User: Which surface of the transcriptional regulatory protein ResD, from Actinomycetes, is this nanobody meant to cover?

Target sequence: MGTILVVDDEPDLRFLAKRILTRAGHQVIAAGNGADALEAVRQVRPDLVVTDMMMPVMNGVELIRRLRADPVTAGIPILAASSDWHLAVEADAALAKPYGRADLVEAAERLLREGSDRR

Starting nanobody: QVQLQESGGGLVQAGGSLRLSCAASGRVDILKIAGWFRQAPGKEREFVATVNLNSDRTVYADFVKGRFTLSRDNAKNMVYLQMNSLKPEDTAVYYCGASNTGIVSFRARGWDYWGQGTQVTVSS

The two are predicted to dock like this:
Amino acid sequence: MGTILVVDDEPDLRFLAKRILTRAGHQVIAAGNGADALEAVRQVRPDLVVTDMMMPVMNGVELIRRLRADPVTAGIPILAASSDWHLAVEADAALAKPYGRADLVEAAERLLREGSDRR
Amino acid sequence: QVQLQESGGGLVQAGGSLRLSCAASGRVDILKIAGWFRQAPGKEREFVATVNLNSDRTVYADFVKGRFTLSRDNAKNMVYLQMNSLKPEDTAVYYCGASNTGIVSFRARGWDYWGQGTQVTVSS
């Protein structure tokens, strides 16, 4: 169980991911772009970030770079949910769009476990 | 359950080429992802390339910059890494890895099976 930040500029995909992960027992915060995601991280440090790569205002590549540059957030696991995996190599893992509900839950829970073990 | 064996490493001059091979045996039917990591002395094992065994989609680390090509032979359960334009910075032990999940991890600890590694040394 953990707090997951979902970042996706498509409202339907953002809602779907939030619904899936909430039903799996996680607390979910949502943001529509990288800039809003950074603000959300400042309010509540999530245990996992699930992010799209191609987003307006601040894309996923820039979001990951900003999170990694700050020592407070550099250790947060990042799952890239993208059709453009070549952009996602700075994340901890990638899940291809479109993805199944079970695949999203499995990926998120694996990264949450790995994140809790790193300290 | 699954054994991976690398071969093809060696000493090569800068600008040269090597082809690494990874042979999989055992329960290869469960594998969904294969790929390559490398480890230089004193450093952590780092991601090089991966392929999804169902879709053939490949991902390469940024430092590859088109110099390496991942390919495979399904009939022989072989995965290859063709390394061209080698640089001294490419000197490392290269590990073949595989996973029975469809999740591509860019960190070594997300992979289920590993080979023993093959040394690649690039002299200047």

Advisor: The site spans the strands, helices and loops toward the target's C-terminal end, a mix of hydrophobic and charged residues. All structures and outcomes here are computed, not measured. Numbering runs sequentially along each chain, without an antibody scheme. Each mutant is built on and compared with the reference, the best design so far.

User: What happens with binder aspartate 56 to glycine and valine 104 to leucine?

Advisor: These residues lie in CDR2 and CDR3, and their contacts are unknown because the starting nanobody cannot be placed reliably on the target. The mutant ranks about the same. Its placement is also uncertain, and neither replacement is kept.

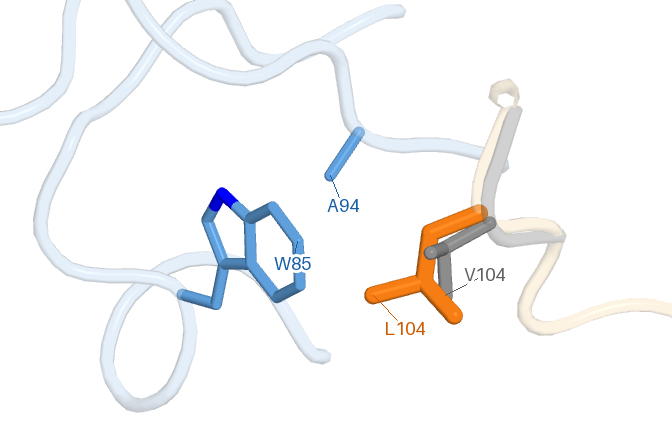
Binder valine 104 to leucine near target Trp85 and Ala94, with the old side chain gray, the new one orange and target residues blue. These views use one predicted model apiece and draw its polar contacts as dashes; some don't hold up in repeat predictions, and the text doesn't count them.

User: What about valine 59 to proline and isoleucine 103 to methionine?

Advisor: Val59 in CDR2 and Ile103 in CDR3 likewise have no assignable partners. This mutant ranks higher and becomes the reference. A defined complex emerges, with Pro59 against target Trp85 and Met103 among target Leu79, Ala93, Ala107, Arg110 and Leu111. Flexible methionine plausibly suits that largely hydrophobic pocket, though either replacement could account for the gain.

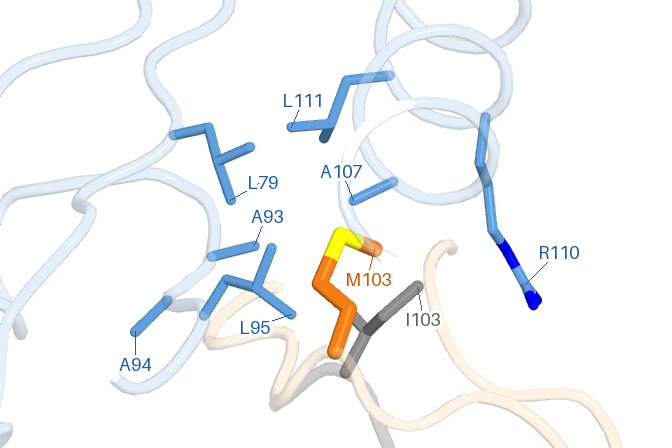
Binder isoleucine 103 to methionine, with target Leu79, Ala93, Ala107, Arg110 and Leu111.

User: And serine 99 to histidine with glycine 110 to glutamate?

Advisor: Both are in CDR3, where Ser99 grazes target Arg110 and the Gly110 backbone hydrogen-bonds to it. The pair ranks lower and is dropped. Those contacts persist, while binder Glu110 meets target Glu114, binder Asp62 nears target Glu90, and binder Arg109 meets target Arg118. Crowding of like charges may be the cost.

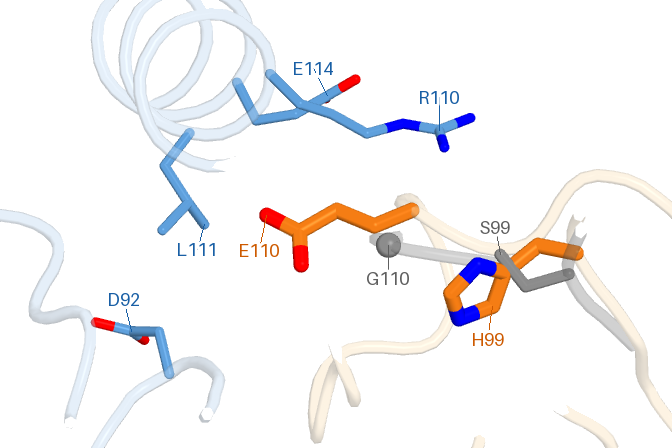
Binder glycine 110 to glutamate and serine 99 to histidine, with target Arg110 and Glu114.

User: How do arginine 57 to proline and asparagine 100 to glycine fare?

Advisor: Arg57 in CDR2 brushes target Ser83, Trp85 and Ala96, and Asn100 in CDR3 just reaches target Arg110. The ranking hardly moves, so the reference stays. Pro57 only skims target Trp85 and Gly100 has no lasting partner, which suggests that the old side chains contribute little in this design.

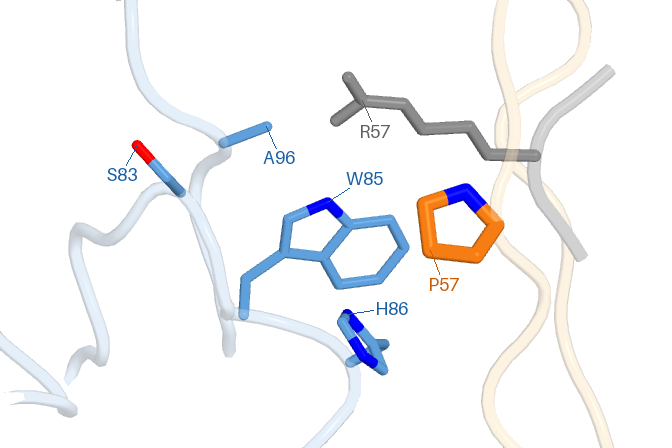
Binder arginine 57 to proline, with target Ser83, Trp85 and Ala96.

User: What follows from arginine 107 to glutamate and aspartate 112 to methionine?

Advisor: Both CDR3 residues form salt bridges: Arg107 with target Asp92, despite nearby target Arg68, and Asp112 with target Arg110. The mutant ranks far lower and is discarded. It no longer has a dependable position on the target. Removing both charge pairs is a likely cause, but their shares cannot be separated.

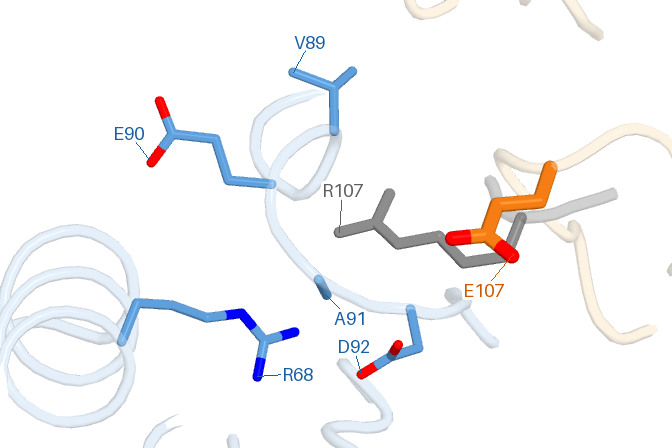
Binder arginine 107 to glutamate, with target Arg68, Glu90 and Asp92.

User: What about arginine 57 to phenylalanine and threonine 101 to serine?

Advisor: Arg57 has only its glancing contacts around target Trp85, while Thr101 in CDR3 rests on target Glu106. This combination ranks higher, and both replacements carry forward. Phe57 lies against target Trp85, Ala94 and Ala96, and Ser101 against target Arg110. That arginine gains a hydrogen bond from binder Asn100 and loses the one with binder Gly110. An aromatic ring probably suits the nonpolar patch better than a charged group, although the serine may also help.

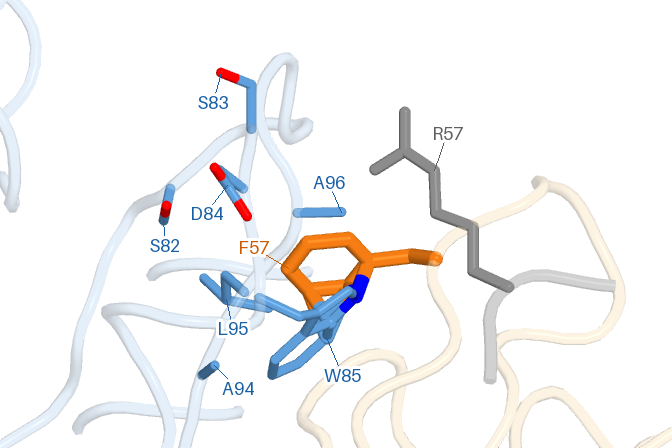
Binder arginine 57 to phenylalanine, with target Trp85, Ala94 and Ala96.

User: And threonine 58 to arginine, glycine 102 to valine and aspartate 112 to valine?

Advisor: Thr58 in CDR2 skims target Trp85, Gly102 in CDR3 lightly touches target Ala94, Leu95, Asp103 and Glu106, and Asp112 pairs with target Arg110. The result ranks lower, leaving the reference in place. Arg58 remains marginal and Val102 presses on target Asp103, but Val112 has no stable partner. Target Arg110 also loses its contacts with binder Asn100 and Ser101, and target Asp103 loses its salt bridge with binder Lys32. Disrupting this polar network probably outweighs the added packing.

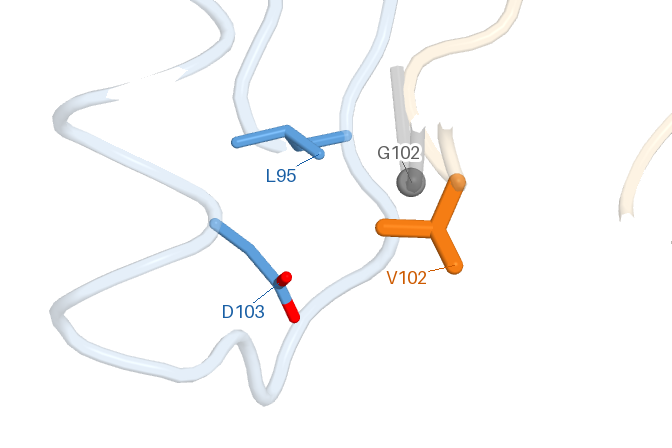
Binder glycine 102 to valine, with target Leu95 and Asp103.

User: How does valine 104 to leucine do alongside alanine 108 to glutamate?

Advisor: In CDR3, Val104 shares a backbone hydrogen bond with target Ala94, and Ala108 makes no consistent contact. The mutant ranks higher and takes over as reference. Leu104 keeps that bond, Glu108 finds no steady partner, and binder Arg109 loses its packing against target Asp117. These contacts do not explain the gain.

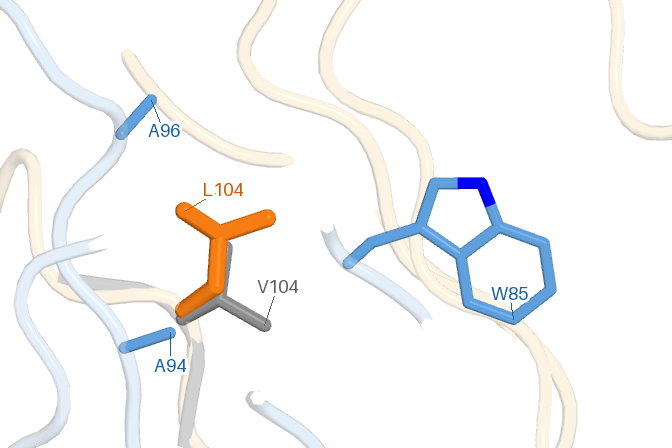
Binder valine 104 to leucine, with target Trp85, Ala94 and Ala96.

User: What of isoleucine 33 to threonine, proline 59 to valine and glycine 102 to alanine?

Advisor: Ile33 in CDR1 has no regular contact, Pro59 sits on target Trp85, and Gly102 grazes target Ala94, Leu95 and Asp103. Together the replacements rank higher, and all are kept. Val59 reaches target Val89 as well as Trp85, Ala102 settles against target Asp103, and Thr33 stays out of contact. Among other shifts, binder Ser101 gains a hydrogen bond to target Glu106, while binder Arg107 loses its salt bridge to target Asp92. A closer overall fit may explain the result, with no single replacement isolated.

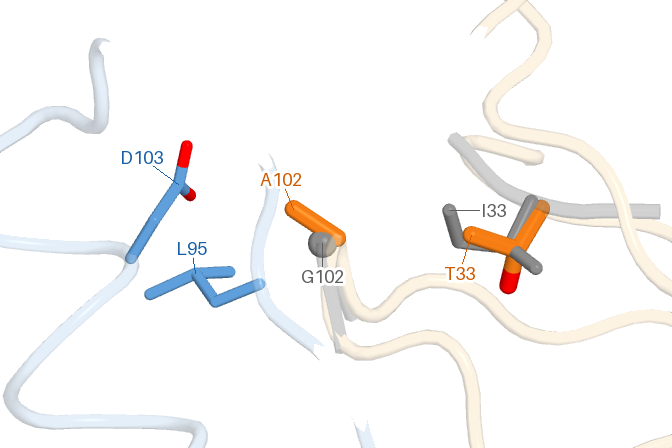
Binder glycine 102 to alanine and isoleucine 33 to threonine, with target Leu95 and Asp103.

User: What about arginine 107 to glutamate, glutamate 108 to leucine and arginine 109 to lysine?

Advisor: Arg107 now forms a salt bridge with target Glu114 and lies against target Asp92 and the C-terminal tail. Glu108 brushes target Arg119, and Arg109 pairs with target Asp117. This mutant ranks lower and is set aside. Both salt bridges vanish, Glu107 sits near target Asp92, Lys109 nears target Arg118, and Leu108 holds no contact. Trading opposite charges for like ones is the probable penalty.

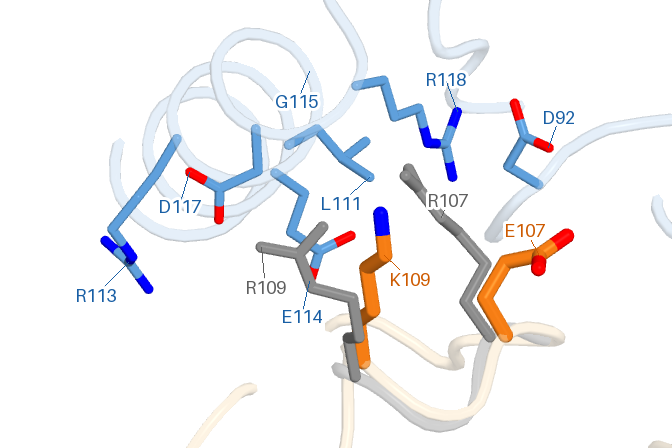
Binder arginine 107 to glutamate and arginine 109 to lysine, with target Asp92, Glu114, Asp117 and Arg118.

User: And phenylalanine 106 to tryptophan with glutamate 108 to leucine?

Advisor: Phe106 in CDR3 nestles among target Ala88, Val89, Ala91, Asp92 and Ala93, bonding backbone to backbone with Asp92. Glu108 scarcely reaches target Arg119. The pair ranks far lower, so the reference holds. Trp106 shifts toward target Ala94, losing Ala88, Val89 and the backbone bond, and binder Val59 also leaves target Val89. The larger ring seems to fit poorly, though an effect of Leu108, again without a partner, cannot be excluded.

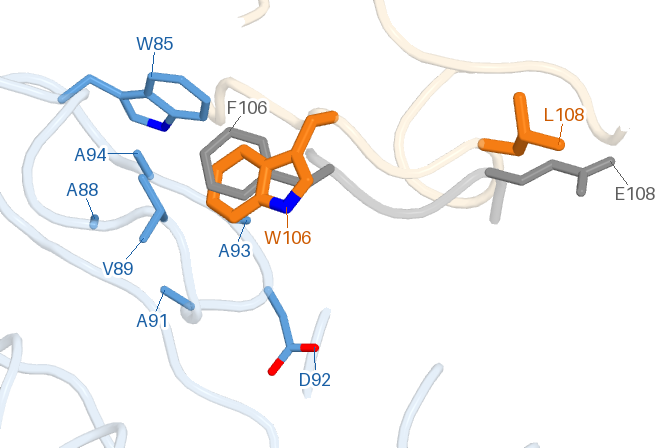
Binder phenylalanine 106 to tryptophan and glutamate 108 to leucine, with target Ala88, Val89, Asp92 and Ala94.

User: What comes of valine 28 to threonine, asparagine 54 to serine and asparagine 100 to lysine?

Advisor: Val28 in CDR1 and Asn54 in CDR2 lack persistent contacts, while Asn100 hydrogen-bonds to target Arg110. The mutant ranks about level with the reference and is not adopted. Thr28 and Ser54 remain unengaged, and Lys100 merely grazes target Arg110. The hydrogen bond may be dispensable, or offset by a renewed salt bridge between binder Arg107 and target Asp92.

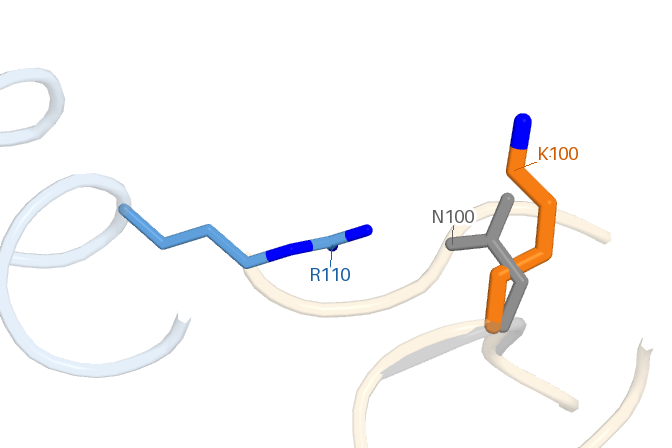
Binder asparagine 100 to lysine, with target Arg110.

User: How about leucine 104 to phenylalanine and aspartate 112 to asparagine?

Advisor: Leu104 rests on target Ala94 and bonds to its backbone, and Asp112 pairs with target Arg110. This one ranks far lower and is dropped. Phe104 keeps the backbone bond and meets target Trp85, while binder Phe57 loses its packing against target Ser83, Asp84 and Ala96. Neutral Asn112 cannot sustain the salt bridge. Crowding between the rings, the missing charge or both could be responsible.

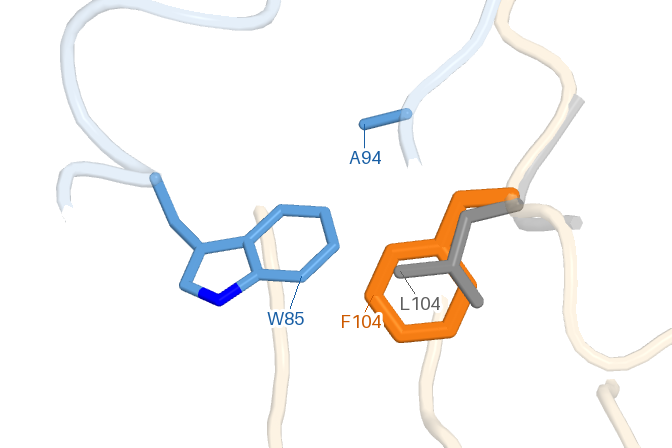
Binder leucine 104 to phenylalanine, with target Trp85 and Ala94.

User: And asparagine 54 to serine with aspartate 56 to glycine?

Advisor: Neither CDR2 residue touches the target consistently. The ranking is essentially unchanged, and the reference stays. Although a few contacts shift elsewhere, Ser54 and Gly56 also lack partners, which probably explains the tolerance.

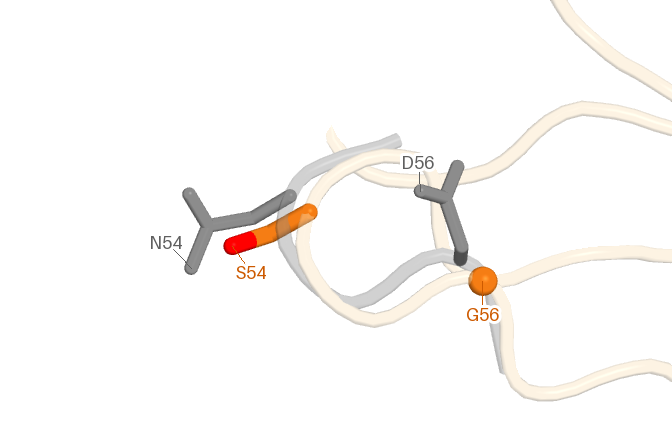
Binder asparagine 54 to serine and aspartate 56 to glycine, with no target residue close enough to draw.

User: What happens with methionine 103 to phenylalanine and arginine 107 to serine?

Advisor: Met103 occupies the pocket containing target Leu79, and Arg107 engages target Asp92, Glu114 and the tail. The mutant ranks far lower and is not kept. Phe103 touches target Leu95 but no longer Leu79, Ser107 hardly reaches target Asp92, and binder Lys32 loses its salt bridge to target Asp103. A rigid ring may fit the pocket less well, but the loss of the arginine could matter as much.

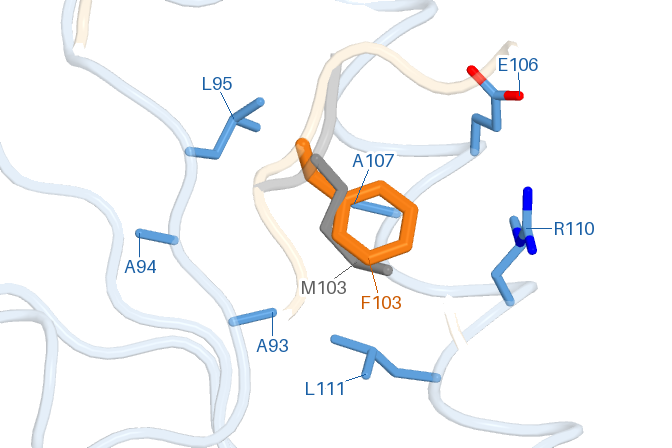
Binder methionine 103 to phenylalanine, with target Ala93, Leu95, Ala107, Arg110 and Leu111.

User: Which design comes out best overall?

Advisor: The best is the standing reference: QVQLQESGGGLVQAGGSLRLSCAASGRVDILKTAGWFRQAPGKEREFVATVNLNSDFTVYADFVKGRFTLSRDNAKNMVYLQMNSLKPEDTAVYYCGASNSAMLSFRERGWDYWGQGTQVTVSS

It ranks far higher than the start and has a confidently predicted interface. It carries Thr33, Phe57, Ser101, Ala102, Met103, Leu104 and Glu108, with position 59 back at valine.

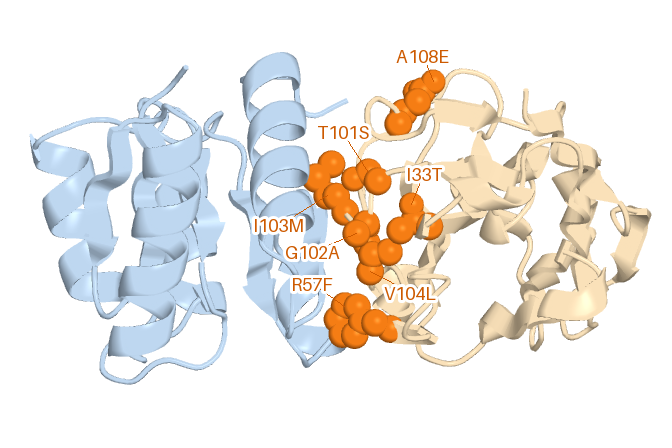
The final complex, with the target pale blue, the binder pale orange and side chains that differ from the start as orange spheres.

User: So what does this target want from a binder?

Advisor: The predictions favor a hydrophobic center flanked by complementary charges, although grouped replacements make each position's role an inference. In the center, they favor flexible Met103 reaching target Leu79, Phe106 beside target Ala88 and Val89, and nonpolar Phe57 and Val59 around target Trp85. Binder Leu104 and Phe106 add backbone bonds to target Ala94 and Asp92, and small Ala102 fits against target Asp103.

At the rim, they favor positive Lys32, Arg107 and Arg109 facing target Asp103, Glu114 and Asp117, and negative Asp112 facing target Arg110. Binder positions 28, 54, 56 and 100 appear tolerant. The changes to avoid, judging by the lower-ranked mutants, are bulkier aromatic side chains at binder positions 103, 104 and 106, glutamate at 107 or 110, and loss of the charge at 107 or 112.